Interviewer: The target is a nucleotidyltransferase from Campylobacterales.

Target sequence: MNEKELILHKLILLKPEISKEYHITSIALFGSFARGEQTPNSDVDVLVDFSDTPDLLRFIELEEKIKAVLGRNVDLVPRRKLRAELFEQIENEKIAV

Starting nanobody, numbered sequentially: QVQLQESGGGLVQAGGSLRLSCATSTHLFRIKYAAWFRQAPGKEREFVAVLLWKWDITDYANSVKNRFTISRDNAKNTVYLQMNSLKPEDTAVYYCAAVVNPRDTSSVLSHINWGQGTQVTVSS

Structure prediction before any mutation:
């Protein structure tokens, strides 16, 4: 199982718990791991949307839970805060969980 | 290992502006989040603004939206808070906070690094 497939598998297993706890409506992988261009130092870029936006401390807590499961640094990115010029690139490469 | 130093606080009349700066000593680390919090006397420390460094994504407390702007100078590892249309309710000690992405932390939970604070006083 390649790195992308392993990350997706772990996210699929984690999704029910964190979606309930953090009111997540969607999760997707994007960035270098989604494109297959990652290096050993690459962070895992995870796109997330919420029905009820968490405060900063809860957002950091969620990111730390995902980091602990993946064993890699994670950049958790709220979809509703993306600038328009980045949106199309990310939508084209993302992989829904 | 990460040190934060706030500056730019002071006394200003209502309707005025101030710009706070937070210099970071992140010699071998990358800033992941930069944030401002504030604490008025007798109140709990409250969130003001956050910047997700990599994507330049910002968010604000409702009480400061459209009046405050968080920004960064990536070359200087410095975060700013531009505060416009200041109100007496904005009077507080303002704290810079940062979460860094350590070069070699694989399993340790991040914690928030705090500055010492800078006083902002807004008079009527």

Designer: All structures and binding outcomes here are computed, not measured.

Interviewer: Does changing leucine 52 to methionine and asparagine 101 to arginine make the binder less effective?

Designer: No, the prediction is more effective, and this becomes the best design so far. In CDR2, Met52 rests against target Phe59 and Pro78, which leucine only grazed. In CDR3, Arg101 replaces a hydrogen bond to target Asp43 with salt bridges to Asp43 and Asp75, though binder Arg30 loses its own to Asp43. Either flexible hydrophobic reach or complementary charge could explain the gain.

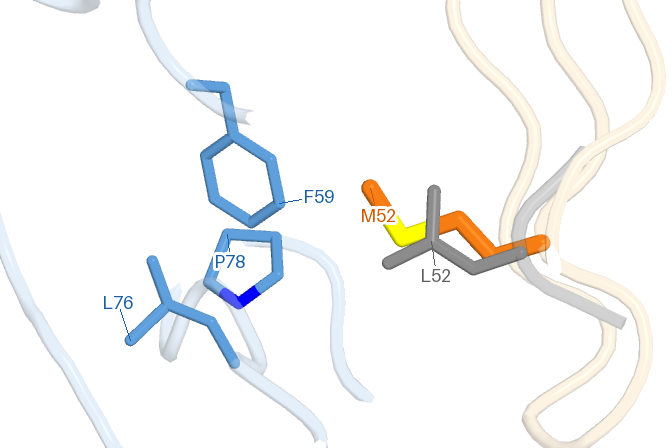
Leucine 52 to methionine beside target Phe59, Leu76 and Pro78, with the old side chain gray, the new orange and the target blue. Here and below, any dashes link polar atoms that lie close in one sampled model; the discussion ignores those that don't recur across predictions.

Interviewer: What would you expect from lysine 54 to tyrosine with serine 107 to arginine?

Designer: Expect roughly unchanged binding, so neither stays. CDR2's Lys54 loses its salt bridges to target Asp45 and Asp75, and neither new side chain finds a lasting partner. New CDR3 hydrogen bonds to target Glu64 and Lys67 may compensate.

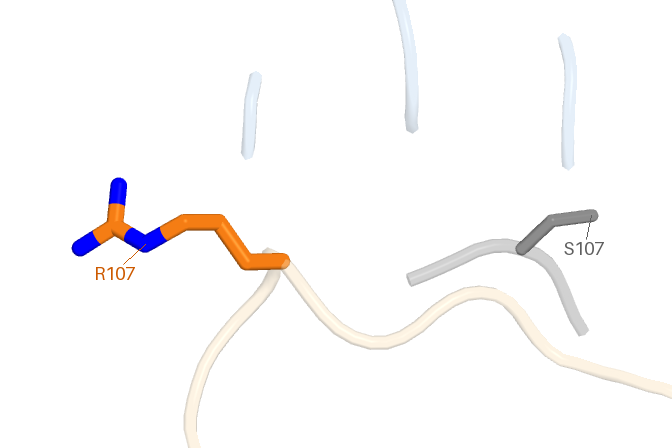
Serine 107 to arginine, old binder overlaid on the new pose, with no target residue close enough to draw.

Interviewer: Evaluate methionine 52 to histidine with leucine 109 to phenylalanine.

Designer: Predicted affinity decreases. His52 trades packing on target Phe59 and Pro78 for a hydrogen bond to Asp75. In CDR3, Phe109 loses leucine's hold on target Ile60 and Glu61. Either loss could contribute.

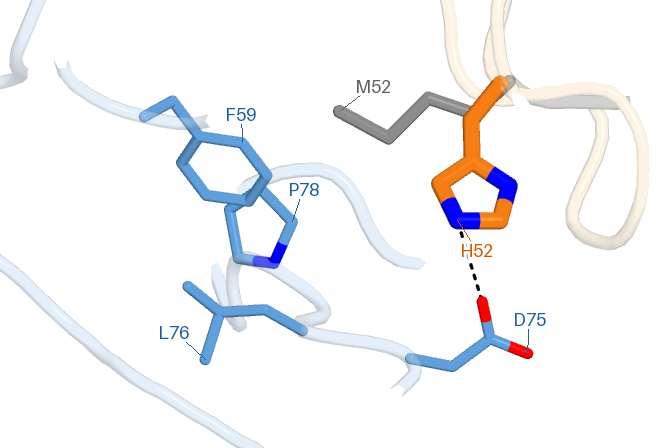
Methionine 52 to histidine near target Phe59, Asp75, Leu76 and Pro78.

Interviewer: Does aspartate 56 to threonine with leucine 109 to tyrosine weaken binding?

Designer: No, it is modelled as about equally effective, and we keep neither. Binder position 56, in CDR2, only brushes target Arg83 either way. Tyr109 leaves target Ile60 and Glu61 and skims Lys67, suggesting that leucine's packing is dispensable.

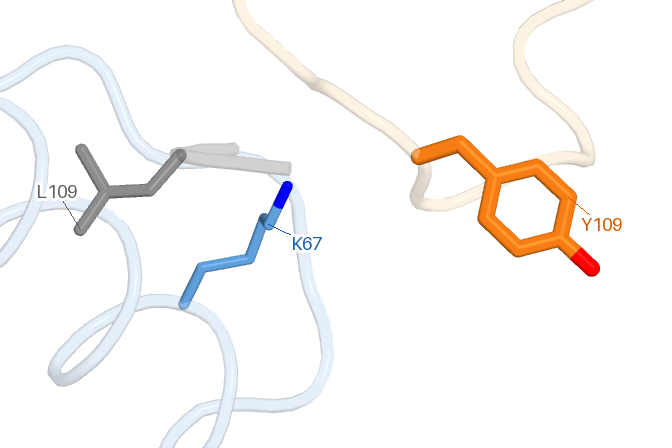
Leucine 109 to tyrosine near target Lys67, old binder overlaid on the new pose.

Interviewer: What would you expect from methionine 52 to glutamine with serine 106 to proline?

Designer: Expect similar binding, so the mutant is set aside. Gln52 exchanges methionine's packing for a hydrogen bond to the backbone of target Leu76, while CDR3's Pro106 loses a backbone hydrogen bond to target Lys67. Apparently position 52 can accommodate a flexible polar side chain.

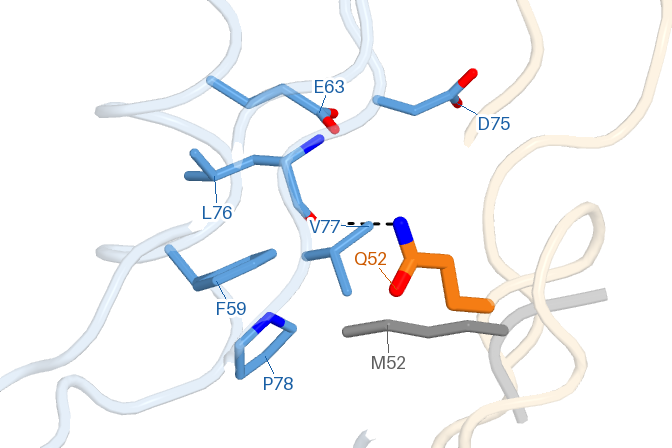
Methionine 52 to glutamine among target Phe59, Leu76, Val77 and Pro78.

Interviewer: Evaluate isoleucine 57 to asparagine with serine 106 to tryptophan.

Designer: Computed affinity falls. CDR2's Ile57 lies against target Lys81, whose long carbon chain suits a hydrophobic neighbor, and asparagine hardly reaches it. Trp106 loses the bond to target Lys67, but so did proline without evident cost, which casts some suspicion on Asn57.

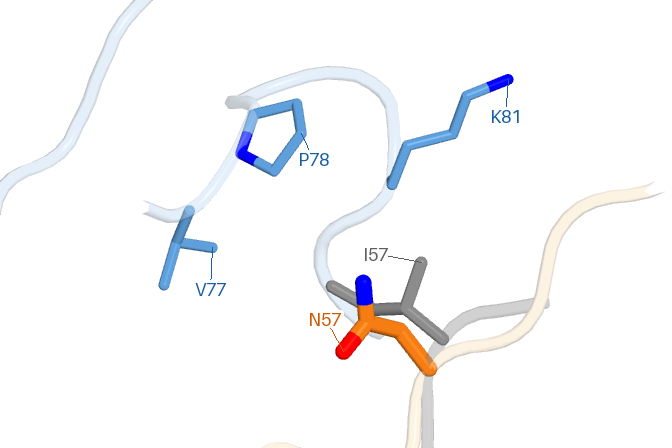
Isoleucine 57 to asparagine near target Val77, Pro78 and Lys81.

Interviewer: Does aspartate 59 to glutamate with leucine 109 to isoleucine make the binder less effective?

Designer: No, the predictions are about level, and neither is retained. CDR2's Glu59 preserves the packing and salt bridge with target Lys81, so either acid seems to serve. Ile109 lets go of target Ile60 and Glu61, again without apparent penalty.

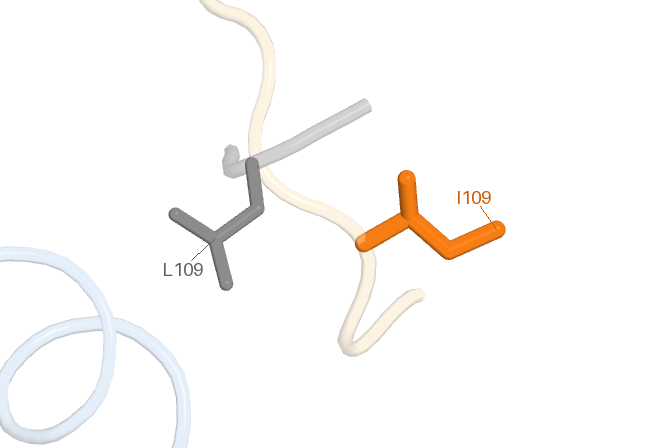
Leucine 109 to isoleucine, old binder overlaid on the new pose, with no target residue near enough to show.

Interviewer: What would you expect from isoleucine 57 to glycine with threonine 105 to isoleucine?

Designer: Expect weaker binding, likely. Gly57 has no side chain to lay against target Lys81. In CDR3, Ile105 gives up threonine's packing on target Lys67 and Arg72 and its backbone hydrogen bond to Lys67. The two effects cannot be separated.

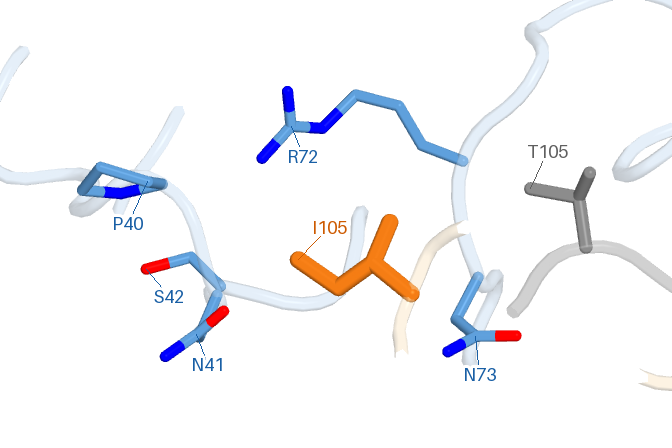
Threonine 105 to isoleucine near target Arg72 and Asn73, old binder overlaid on the new pose.

Interviewer: Evaluate isoleucine 57 to histidine with valine 108 to threonine.

Designer: Predicted affinity drops sharply. His57 still meets target Lys81, adding a hydrogen bond to its backbone and contact with Leu82. CDR3's Thr108 loses valine's packing and backbone bond with target Glu64, but other mutants lost those harmlessly. The contacts don't explain so large a drop.

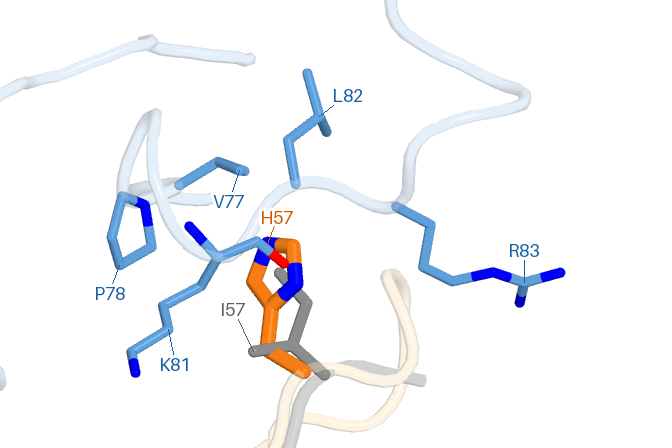
Isoleucine 57 to histidine near target Lys81, Leu82 and Arg83.

Interviewer: Does tyrosine 33 to aspartate with arginine 101 to phenylalanine weaken binding?

Designer: Yes, the prediction is far weaker, and the binder's placement becomes uncertain. CDR1's Tyr33 had packed on target Ile60 and Glu63 and hydrogen-bonded to Glu63, while Arg101 paired with target Asp43 and Asp75. Adding a negative charge and removing a positive one plausibly both suit this acidic surface poorly.

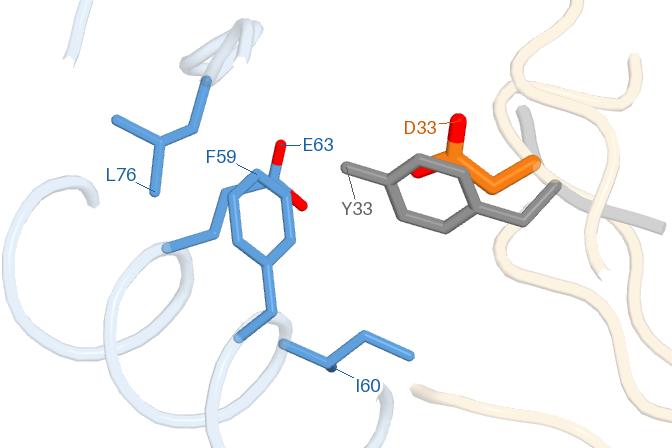
Tyrosine 33 to aspartate with target Phe59, Ile60, Glu63 and Leu76.

Interviewer: What would you expect from aspartate 104 to leucine with threonine 105 to glutamate?

Designer: Expect little change, so neither is adopted. Both CDR3 positions end up without steady contact, although Asp104 had little to lose. Thr105's hold on target Lys67 and Arg72 therefore looks optional. Target Asp75 switches its salt bridge from binder Arg101 to Lys32.

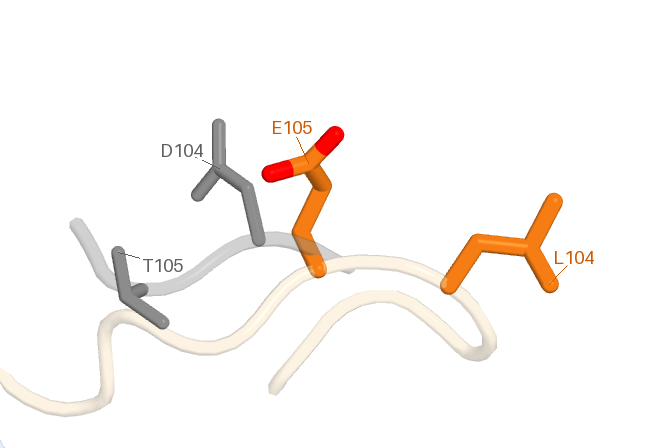
Aspartate 104 to leucine and threonine 105 to glutamate, old binder overlaid on the new pose, with no target residue in drawing range.

Interviewer: Evaluate tryptophan 55 to phenylalanine with histidine 111 to leucine.

Designer: Predicted affinity increases greatly, making this the best design so far. CDR2's Phe55 keeps tryptophan's contacts with target Phe30, Val77 and Leu86, adds Leu82 and Ile90, and makes a backbone hydrogen bond to Arg83. The smaller ring may fit this hydrophobic pocket better. CDR3 position 111 has no stable contact either way, though an indirect contribution is possible. Binder Arg30 regains target Asp43, and binder Lys32 takes over Asp75 from Arg101.

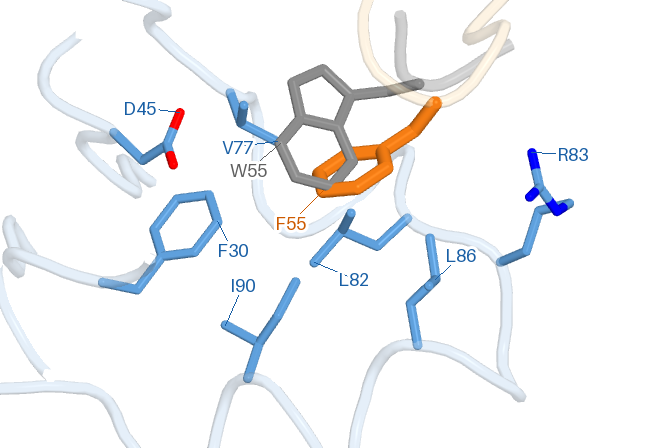
Tryptophan 55 to phenylalanine among target Phe30, Val77, Leu82, Leu86 and Ile90.

Interviewer: On that new background, does lysine 54 to histidine with serine 107 to tyrosine weaken binding?

Designer: Yes, it is modelled as less effective. His54, probably neutral, replaces salt bridges to target Asp45 and Asp75 with a hydrogen bond to Asp45, while position 107 stays unengaged. Lost charge may matter, but tyrosine at 54 was tolerated earlier, so it cannot be the whole explanation.

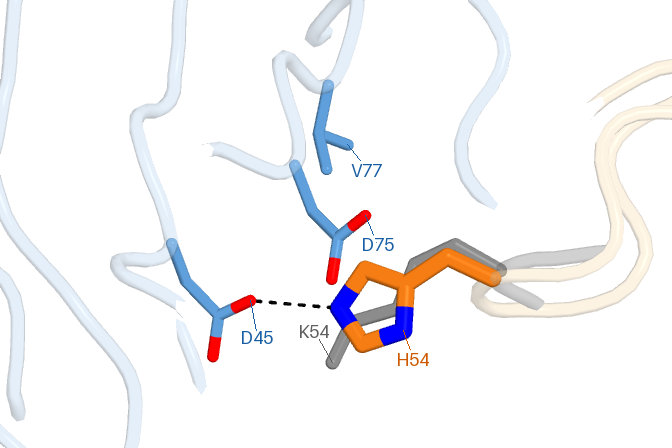
Lysine 54 to histidine beside target Asp45, Asp75 and Val77.

Interviewer: What would you expect from aspartate 56 to lysine with serine 107 to proline?

Designer: Expect weaker binding, probably. Lys56, like aspartate, only grazes target Arg83, and position 107 still has no partner. However, binder Phe55 loses target Leu82 and Ile90. A positive charge near Arg83 or a stiffer CDR3 might disturb the fit.

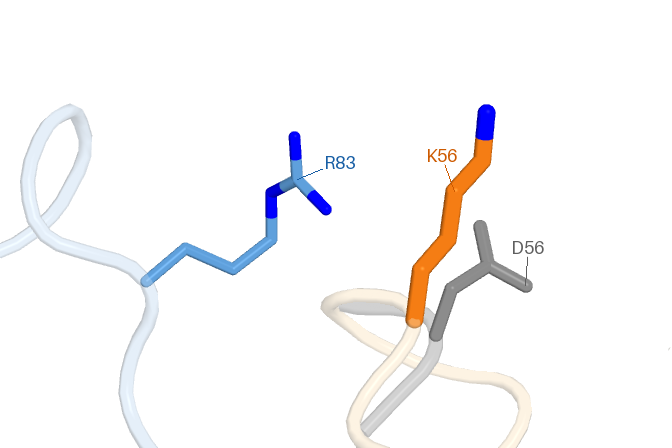
Aspartate 56 to lysine near target Arg83.

Interviewer: Evaluate aspartate 56 to tryptophan with isoleucine 57 to arginine.

Designer: Computed affinity decreases greatly. Once-peripheral position 56 now presses on target Phe59, Val77, Pro78 and Lys81, and Arg57 hydrogen-bonds to the backbone of target Arg80 and Lys81. But the binder shifts, and its Lys54 and Arg30 lose salt bridges to target Asp45 and Asp43. The added bulk seems to displace a better arrangement.

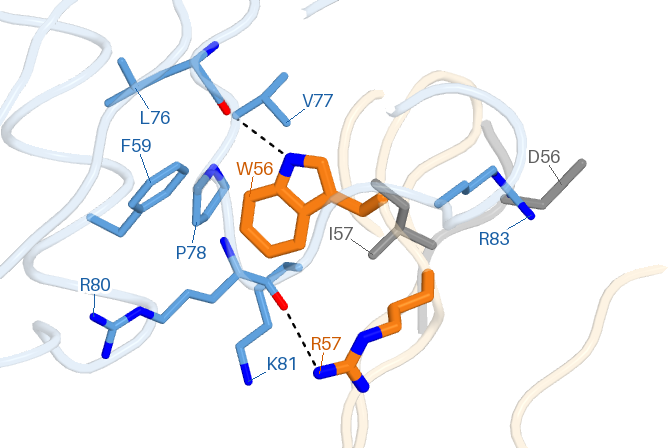
Aspartate 56 to tryptophan and isoleucine 57 to arginine near target Phe59, Val77, Pro78 and Lys81, old binder overlaid on the new pose.

Interviewer: Does phenylalanine 29 to serine with isoleucine 112 to phenylalanine make the binder less effective?

Designer: No, about equally effective by prediction, so neither is kept. CDR1 position 29 has no steady contact either way. CDR3's Phe112 newly reaches target Leu56, Leu57 and Ile60, a gain perhaps offset by binder Arg30 losing target Asp43.

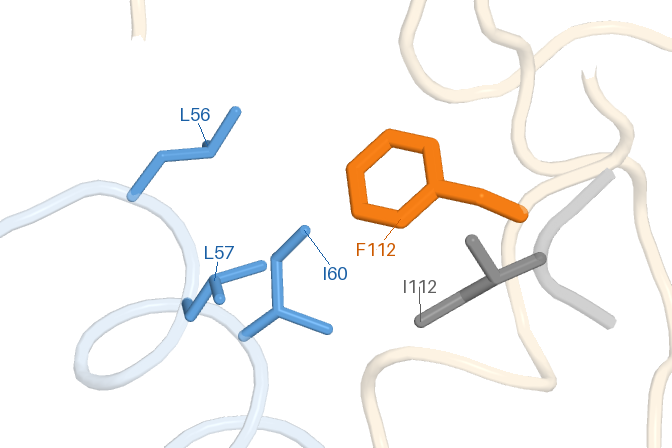
Isoleucine 112 to phenylalanine beside target Leu56, Leu57 and Ile60.

Interviewer: What would you expect from arginine 30 to lysine with tyrosine 33 to aspartate?

Designer: Expect much weaker binding. CDR1's Lys30 loses the salt bridge to target Asp43. Asp33 gives up tyrosine's packing on target Phe59, Ile60 and Glu63 and puts a negative charge beside Glu63. Both mutants carrying Asp33 fare far worse, which points to it, though it never appears alone.

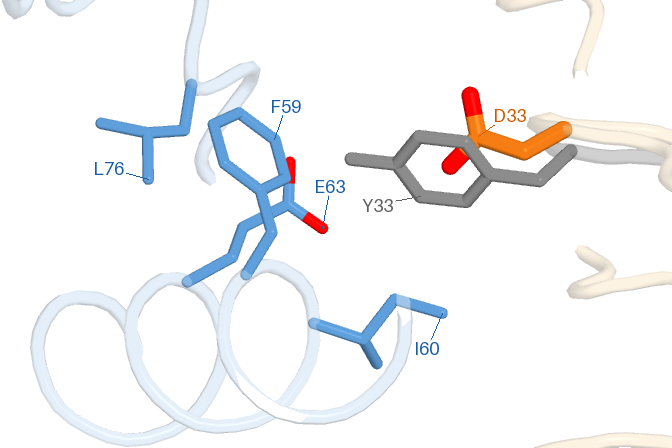
Tyrosine 33 to aspartate near target Phe59, Ile60, Glu63 and Leu76.

Interviewer: Which design is best overall?

Designer: The one carrying Met52, Phe55, Arg101 and Leu111, predicted to bind far better than the start, with a confidently modelled interface.

Final sequence: QVQLQESGGGLVQAGGSLRLSCATSTHLFRIKYAAWFRQAPGKEREFVAVLMWKFDITDYANSVKNRFTISRDNAKNTVYLQMNSLKPEDTAVYYCAAVVRPRDTSSVLSLINWGQGTQVTVSS

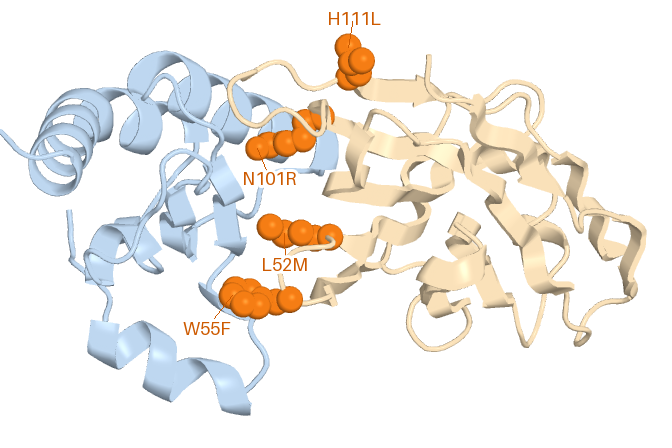
The final complex, target pale blue and binder pale orange, with side chains that differ from the start as orange spheres.

Interviewer: What does this target want from a binder?

Designer: The predictions favor well-fitted hydrophobic contacts flanked by complementary charges. Binder Phe55 fills the pocket around target Phe30, Val77 and Leu86, with flexible Met52 also against Val77. Binder Tyr33 covers target Phe59, Ile60 and Glu63, and framework Phe37, Phe47 and Val50 surround target Leu56. Target Lys81 suits isoleucine at binder position 57 and an acid at 59.

Positive binder residues 30, 32 and 54 meet target Asp43, Glu63, Asp45 and Asp75, though not every salt bridge appears essential. Binder Arg101 ends up hydrogen-bonded to target Asn73 and near the like-charged Lys67, so its role is less certain. Many contacts from binder positions 104 to 109 seem expendable.

The predictions argue against aspartate at binder position 33, added bulk at 56 and 57 together, and replacing Ile57, since every mutant that did so fared worse. Because substitutions came in pairs, these single-position lessons remain inferences.